# Fitting a minibinder to Cas7/Csc2

A leucine on a short helix near the N-terminus of the type I-D CRISPR-associated protein Cas7/Csc2 marked this site, offering a greasy patch beside a proline and a glycine. The binder was a 65-residue minibinder. Every structure and every change in binding described here was a prediction, and none was measured.

Target: MGKLESFIEQLSPVGLLIPRVINKKKVAQPIYTRKVVTVVGLKTAKSRFIPVSHEGYGNESYVDKLELLGKTRAEFISRKLKGIERRAHMSLFRELVEKKAQKSWQDYFKEKFDRECIIPESLCIACWNCSLFGGLEAGKGATFSRIRYFDTYSIEDAVDCIAMEGSEEGIGIGNQVYEDVNQTRGAETYHLYEYVKAGTRFPFITIIESPTLLDVAGYLHAVRRADEHGYGKYSANHGKFDTKFLVVATGYPRFSVLDMLKWADEGTLESRFSERQVRFDDLNGSVALFGEEIEALAEKLPEAFDQYFEALERK

Starting binder: GDEPSYVVVQAPRDRLKLVEQDDMTEKELEKFLEENKDNTEPEIYIFDEEGRQYIYENGEIILLQ

A model of the two together, with the target as the first chain:
Amino acid sequence: MGKLESFIEQLSPVGLLIPRVINKKKVAQPIYTRKVVTVVGLKTAKSRFIPVSHEGYGNESYVDKLELLGKTRAEFISRKLKGIERRAHMSLFRELVEKKAQKSWQDYFKEKFDRECIIPESLCIACWNCSLFGGLEAGKGATFSRIRYFDTYSIEDAVDCIAMEGSEEGIGIGNQVYEDVNQTRGAETYHLYEYVKAGTRFPFITIIESPTLLDVAGYLHAVRRADEHGYGKYSANHGKFDTKFLVVATGYPRFSVLDMLKWADEGTLESRFSERQVRFDDLNGSVALFGEEIEALAEKLPEAFDQYFEALERK
Amino acid sequence: GDEPSYVVVQAPRDRLKLVEQDDMTEKELEKFLEENKDNTEPEIYIFDEEGRQYIYENGEIILLQ
């Protein structure tokens, strides 16, 4: 008996994800099984990352920062992670629907979920994306999010991983740009922005409550799609990431993002996962997947989606 | 007879196999559960008209949500 099969057996059946009529409205079913899956990984910026924040004033934009564990760290808040990854997840879902149904996702959504599902302004509250990420839509209803994101922070100190850049001649770090602006143009004609350098690393933890195989495998694929789509501003050219999944396990982690930052400072972060030294709390005993086992899990996405699709068709 | 008011989902232990879903009246549900009270597979999930979710284990209906 393989460890992957043991992991999958602890998950909720995919058929529970299909919508049902409650109070005359077709909505995603509540799912509660007391089970959780934790996904832990490391995001490495492949290009400049320009996080969208409540930025500075006038012609300046800054990276949000927090003093944490002896460093000033770039902050990547959970809401931003969730929003981008939700959109990537919907992109994946639409693609899977079109391949399987042999029709546009728009037509399929209207048929099965009573409307096209558009993030954020027109949610259907009935589809897989809504079942996982939650939502509230006037006239349709509400469903709770089953996926939880946590704030993360750069492993590297801001002095090493954050730079200041402008869009004009004299672009450089810090005061050089200001001096050039004063000499060649009026200050209000330049846009000055901080960015996170390529190579900067962010450890992350994501928890999926009452997970199905479709939720977990879909999340792994959605993250990879988000890496290619890009995070933050100007994502067509910037904010590209490479995500390495370190572990996928049943149960709650016995460690936090803060612990991962500490381990990175000690030089032990990746070895703790490659040597399987991390622990999870699960009432029925945790099953933790590492390395190639995670890839094998991700490869189950087509089979998991077939179950969801067939369950929708049988109604 | 009664109008169907429950949705029953039978889920094989193998999470890669399809579930079966049936609408049942209260009487149909009672008969179904009696016939399956000693079974450990497939798993049996029940949804009522209010959207509450139950699992049937060891002859007992257990509220999940």

At the start, binder V9, A11, Y45 and F47 covered the patch formed by target P13 and L16. A binder loop, including R15 to V19, ran along the target helix bearing E303, Q307 and R314. Each mutant was compared with the baseline, the best design up to that point.

## 1. V7Y/F47Q/G51F

V7Y/F47Q/G51F compromised predicted affinity. On the binder's strands, V7 had rested against target R20, F47 had covered target L16 and Q29, and G51 had only grazed the surface. The mutant could not be placed reliably. Losing a hydrophobic ring or crowding in new ones might have hurt, but the edits were not separated.

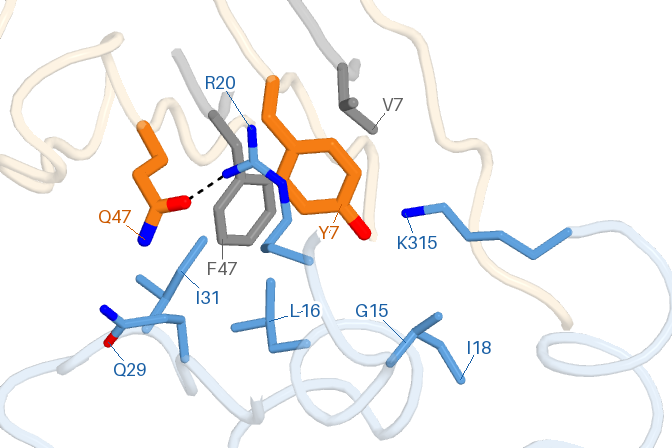
Binder edits F47Q and V7Y near target L16, R20 and Q29, with old side chains gray, new ones orange and target residues blue. Here and below, any dashes link polar atoms that lie close in one sampled model; the text counts only contacts that most of the models share.

## 2. Q53L

With Q53L, the binder was predicted to be looser than the baseline. Binder Q53, on the fourth strand, had hydrogen-bonded to the backbone of target Y32. A leucine side chain cannot do that, which may have mattered in this arrangement, though no dependable pose emerged to confirm it.

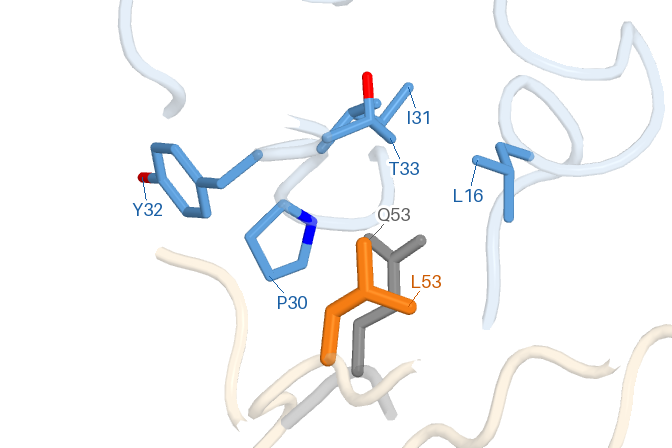
Binder edit Q53L near target L16, I31 and Y32.

## 3. L16R

L16R brought a loss in computed affinity. Binder L16 had leaned on target E303 from the loop, with its backbone bonded to target Q307. Arginine might have paired with the glutamate, yet the mutant's placement was uncertain. The position perhaps suited an uncharged, hydrophobic side chain better.

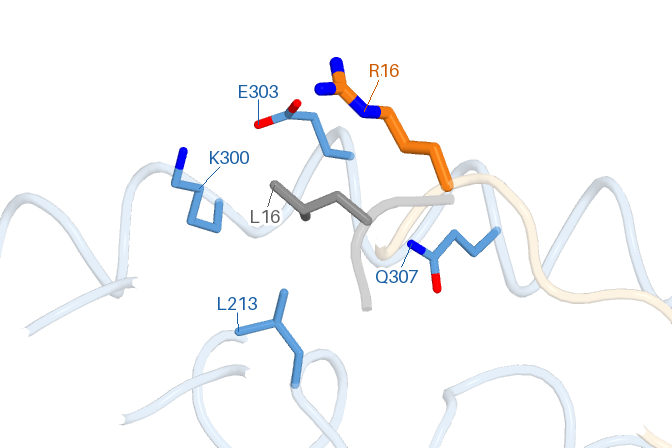
Binder edit L16R, laid onto the earlier design's pose, near target L213, K300, E303 and Q307.

## 4. K17R

K17R gave a looser binder than the baseline in the prediction. Binder K17, in the same loop, had scarcely reached target Q307, and arginine preserved its charge. No trustworthy pose resulted, and the contacts did not explain the loss.

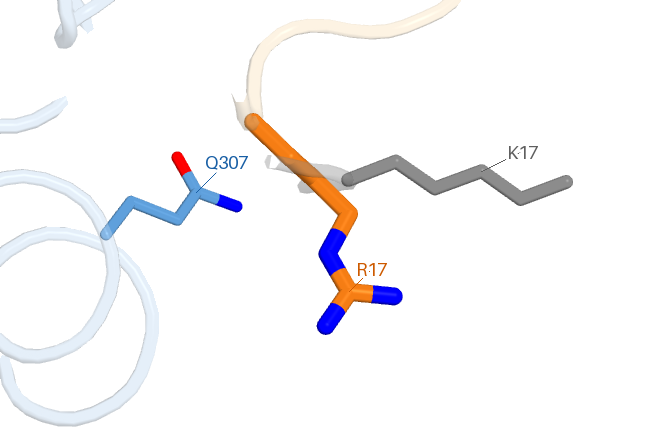
Binder edit K17R beside target Q307.

## 5. L16M/L18G

The L16M/L18G mutant was predicted to bind better, and it became the baseline. Binder M16 kept the contact with target E303 and the backbone bond to Q307, while also reaching the hydrophobic target L213. Binder G18 gave up the leucine's contacts with target Q307, E310 and R314. Deeper burial at 16 or a more pliable loop at 18 could have accounted for the gain.

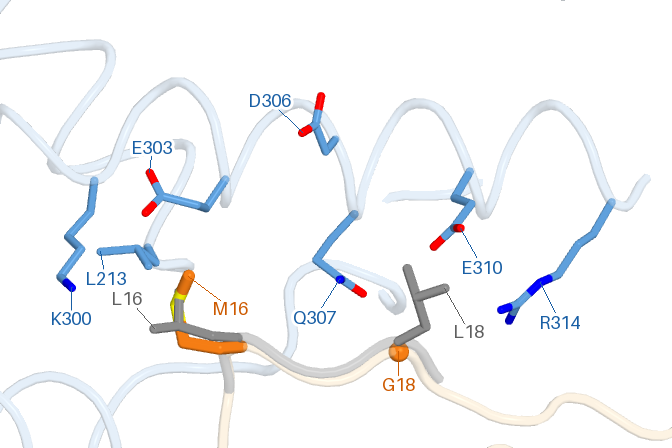
Binder edits L16M and L18G near target L213, E303, Q307, E310 and R314.

## 6. V7F/M16L/Q53L

V7F/M16L/Q53L boosted predicted affinity and was carried forward. The binder shifted on the target. On the first strand, V7 had by then been touching target I22, whereas F7 spread across target I18, R20 and K315. The restored binder L16 still reached target L213 and added K300. Binder L53 abandoned the glutamine's contacts with target Q29, I31 and Y32 and settled against target L16. Binder S5 also gained a backbone bond to target R20.

Q53L had lost ground alone, so either its effect depended on context or its companions outweighed it. No single edit could be credited.

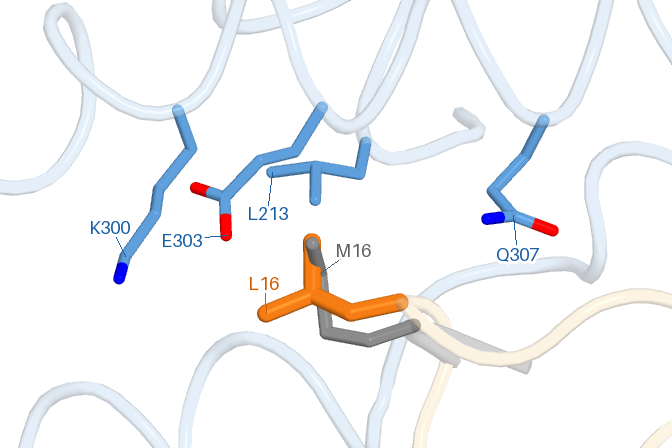
Binder edit M16L among target L213, K300, E303 and Q307.

## 7. Y45F/L64K

With Y45F/L64K, the modelled binder was far looser than the baseline and had no reliable placement. Binder Y45, on the third strand, had covered target P13 and L16, while L64, near the C-terminus, had lain against target R34. A lysine there might have been repelled by the arginine, but the loss of the tyrosine hydroxyl could not be ruled out as a cause.

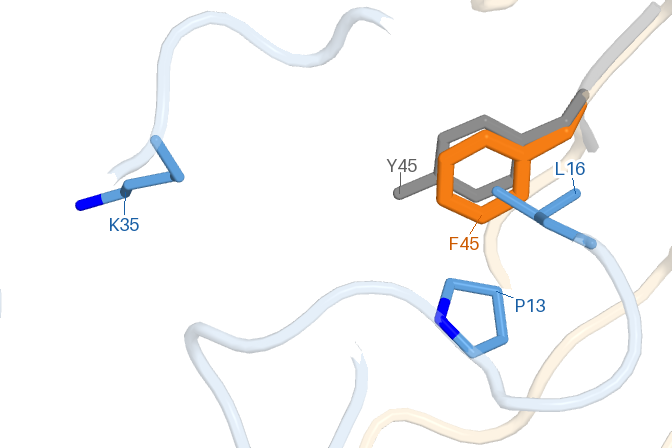
Binder edit Y45F near target P13, L16 and K35.

## 8. Y6E/L16F/F47W

Y6E/L16F/F47W caused a large loss in computed affinity. Binder Y6 had only brushed target R20, but binder L16 and F47 had been seated against target L213 and L16, respectively. Larger rings might have overfilled either spot. With no credible pose, this remained a guess.

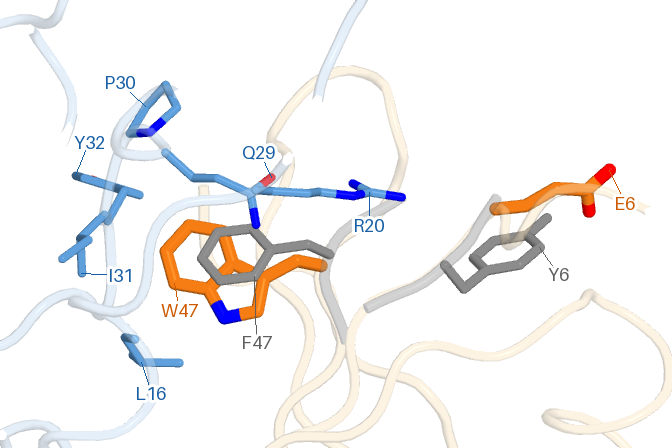
Binder edits F47W and Y6E, laid onto the earlier design's pose, near target L16, R20 and Q29.

## 9. L16F

L16F alone gave a far looser predicted binder, again without a settled pose. This edit was therefore enough to cause a large loss, leaving the effects of Y6E and F47W unknown. The space among target L213, K300 and E303 had accepted leucine and methionine, and a rigid aromatic ring probably fitted it poorly.

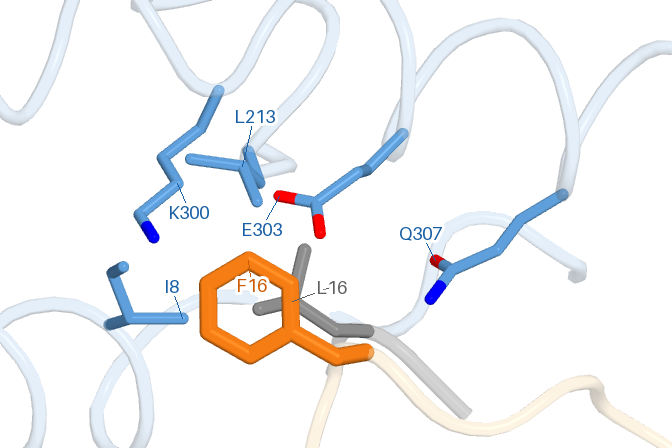
Binder edit L16F among target I8, L213, K300 and E303.

## 10. V19T

The V19T mutant was predicted to bind far better and became the baseline. In the loop, binder V19 had touched target V14 and made a backbone bond to target R314. T19 kept that bond, nestled against target G15 and hydrogen-bonded to its backbone. Elsewhere, binder F7 reached target Q29, and binder Q21 traded a bond to target A311 for contacts with G15 and I18.

Threonine is nearly the shape of valine, with a hydroxyl replacing a methyl. It likely satisfied an exposed backbone group without demanding extra room.

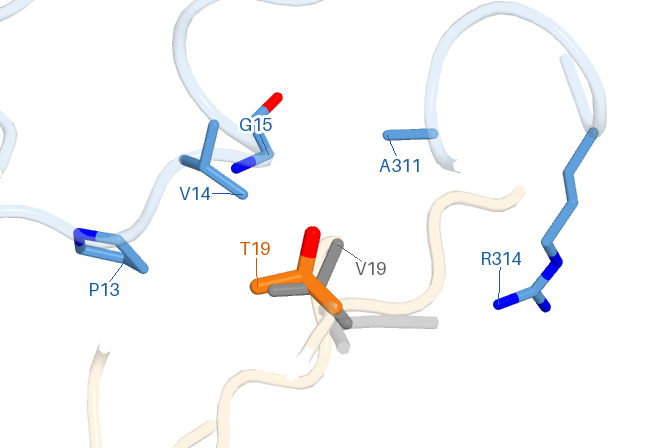
Binder edit V19T near target V14, G15 and R314.

## 11. K17Q

K17Q severely compromised predicted affinity, leaving the binder's position uncertain. Binder K17 had made only marginal contact with target Q307, so the contacts offered no explanation. Lost charge could not be the whole story at this position, since arginine had also fared worse.

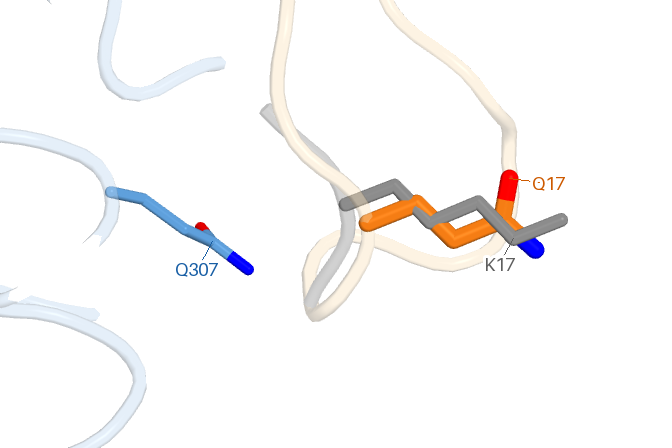
Binder edit K17Q beside target Q307.

## 12. T19I/E20V/G51N

With T19I/E20V/G51N, the binder was expected to be far looser than the baseline, and no convincing pose was found. Isoleucine removed the hydroxyl suited to the backbone of target G15, a plausible cost. However, binder E20, with no lasting target contact, and G51, which skimmed target R20 and P30, might have mattered to the binder's own fold.

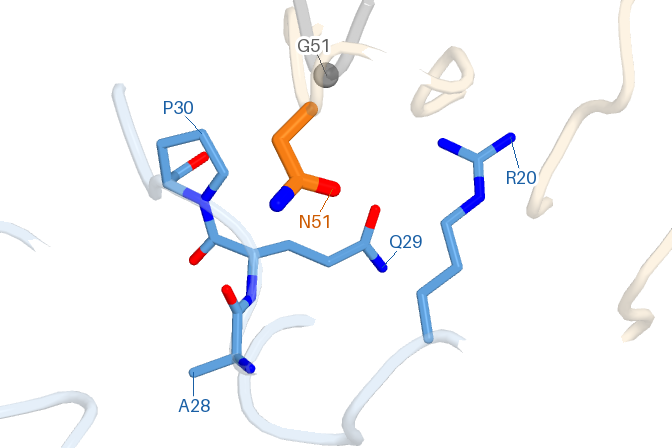
Binder edit G51N, laid onto the earlier design's pose, near target R20, Q29 and P30.

## 13. T19Q

T19Q brought a loss in modelled affinity. Binder Q19 still hydrogen-bonded to the backbone of target G15, but it leaned on target V14 instead of G15 and lost the backbone bond to target R314. The loop's bonds to target Q307 also rearranged. A polar group was apparently not enough, and threonine's compact shape probably let it hold G15 and R314 together.

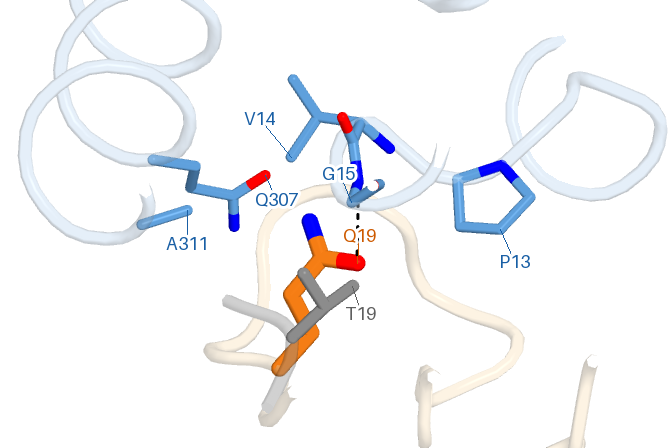
Binder edit T19Q near target V14, G15 and Q307.

## 14. S5A/F7Q/G18L

S5A/F7Q/G18L gave a far looser binder than the baseline in the prediction. Binder A5 kept the backbone bond to target R20. Binder Q7 hydrogen-bonded to target Q29 but surrendered the ring's contacts with I18, R20 and K315. Binder L18 touched target Q307 and E310, while the backbone bonds from G18 to target Q307 and from T19 to target R314 disappeared. Lost packing and a disturbed loop were both plausible causes.

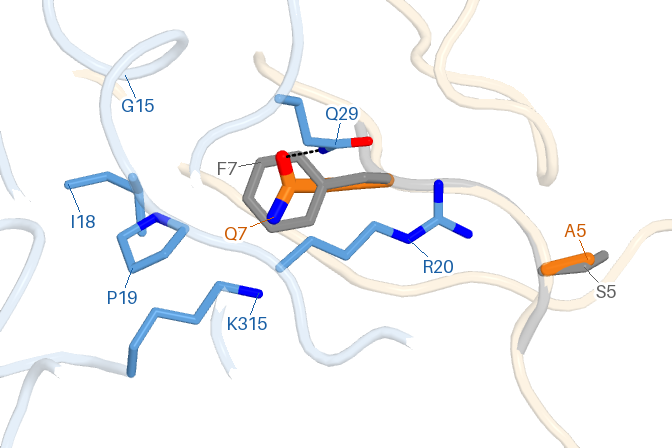
Binder edits F7Q and S5A near target I18, R20, Q29 and K315.

## What the target wanted

The best design was mutant 10, which carried V7F/L18G/V19T/Q53L relative to the start. It was predicted to bind far better than the starting binder, with a confidently modelled interface.

Final binder: GDEPSYFVVQAPRDRLKGTEQDDMTEKELEKFLEENKDNTEPEIYIFDEEGRLYIYENGEIILLQ

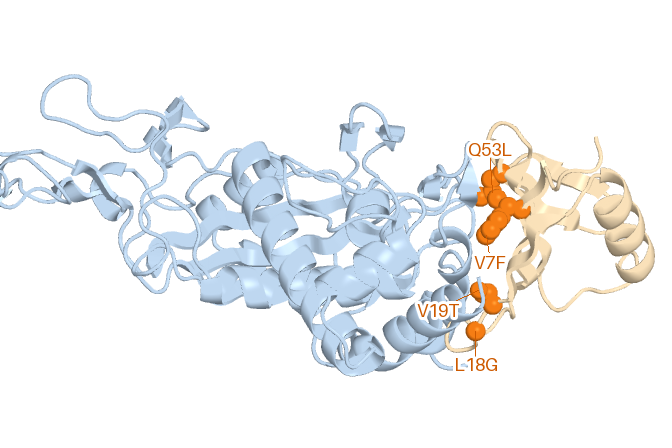
The final complex, with the target pale blue, the binder pale orange and side chains that differ from the start as orange spheres.

The predictions favored a hydrophobic face, made of binder V9, A11, Y45, F47 and L53, over target P13 and L16, with F7 extending it toward target I18 and R20. Around this face, binder S5 and D48 made backbone bonds to target R20, L63 and L64 did likewise with target R34, and D23 formed a salt bridge with target K315. The support for F7, L53 and the loop's G18 came only from combined edits.

The clearest predicted preferences lay in the loop. Binder position 19 called for a small hydroxyl-bearing side chain against target G15, with threonine beating both valine and glutamine. Position 16 suited leucine or methionine near target L213, and position 17 did best as lysine, for reasons unknown. The predictions argued against arginine or phenylalanine at 16, replacing K17 with arginine or glutamine, and lengthening the side chain at 19.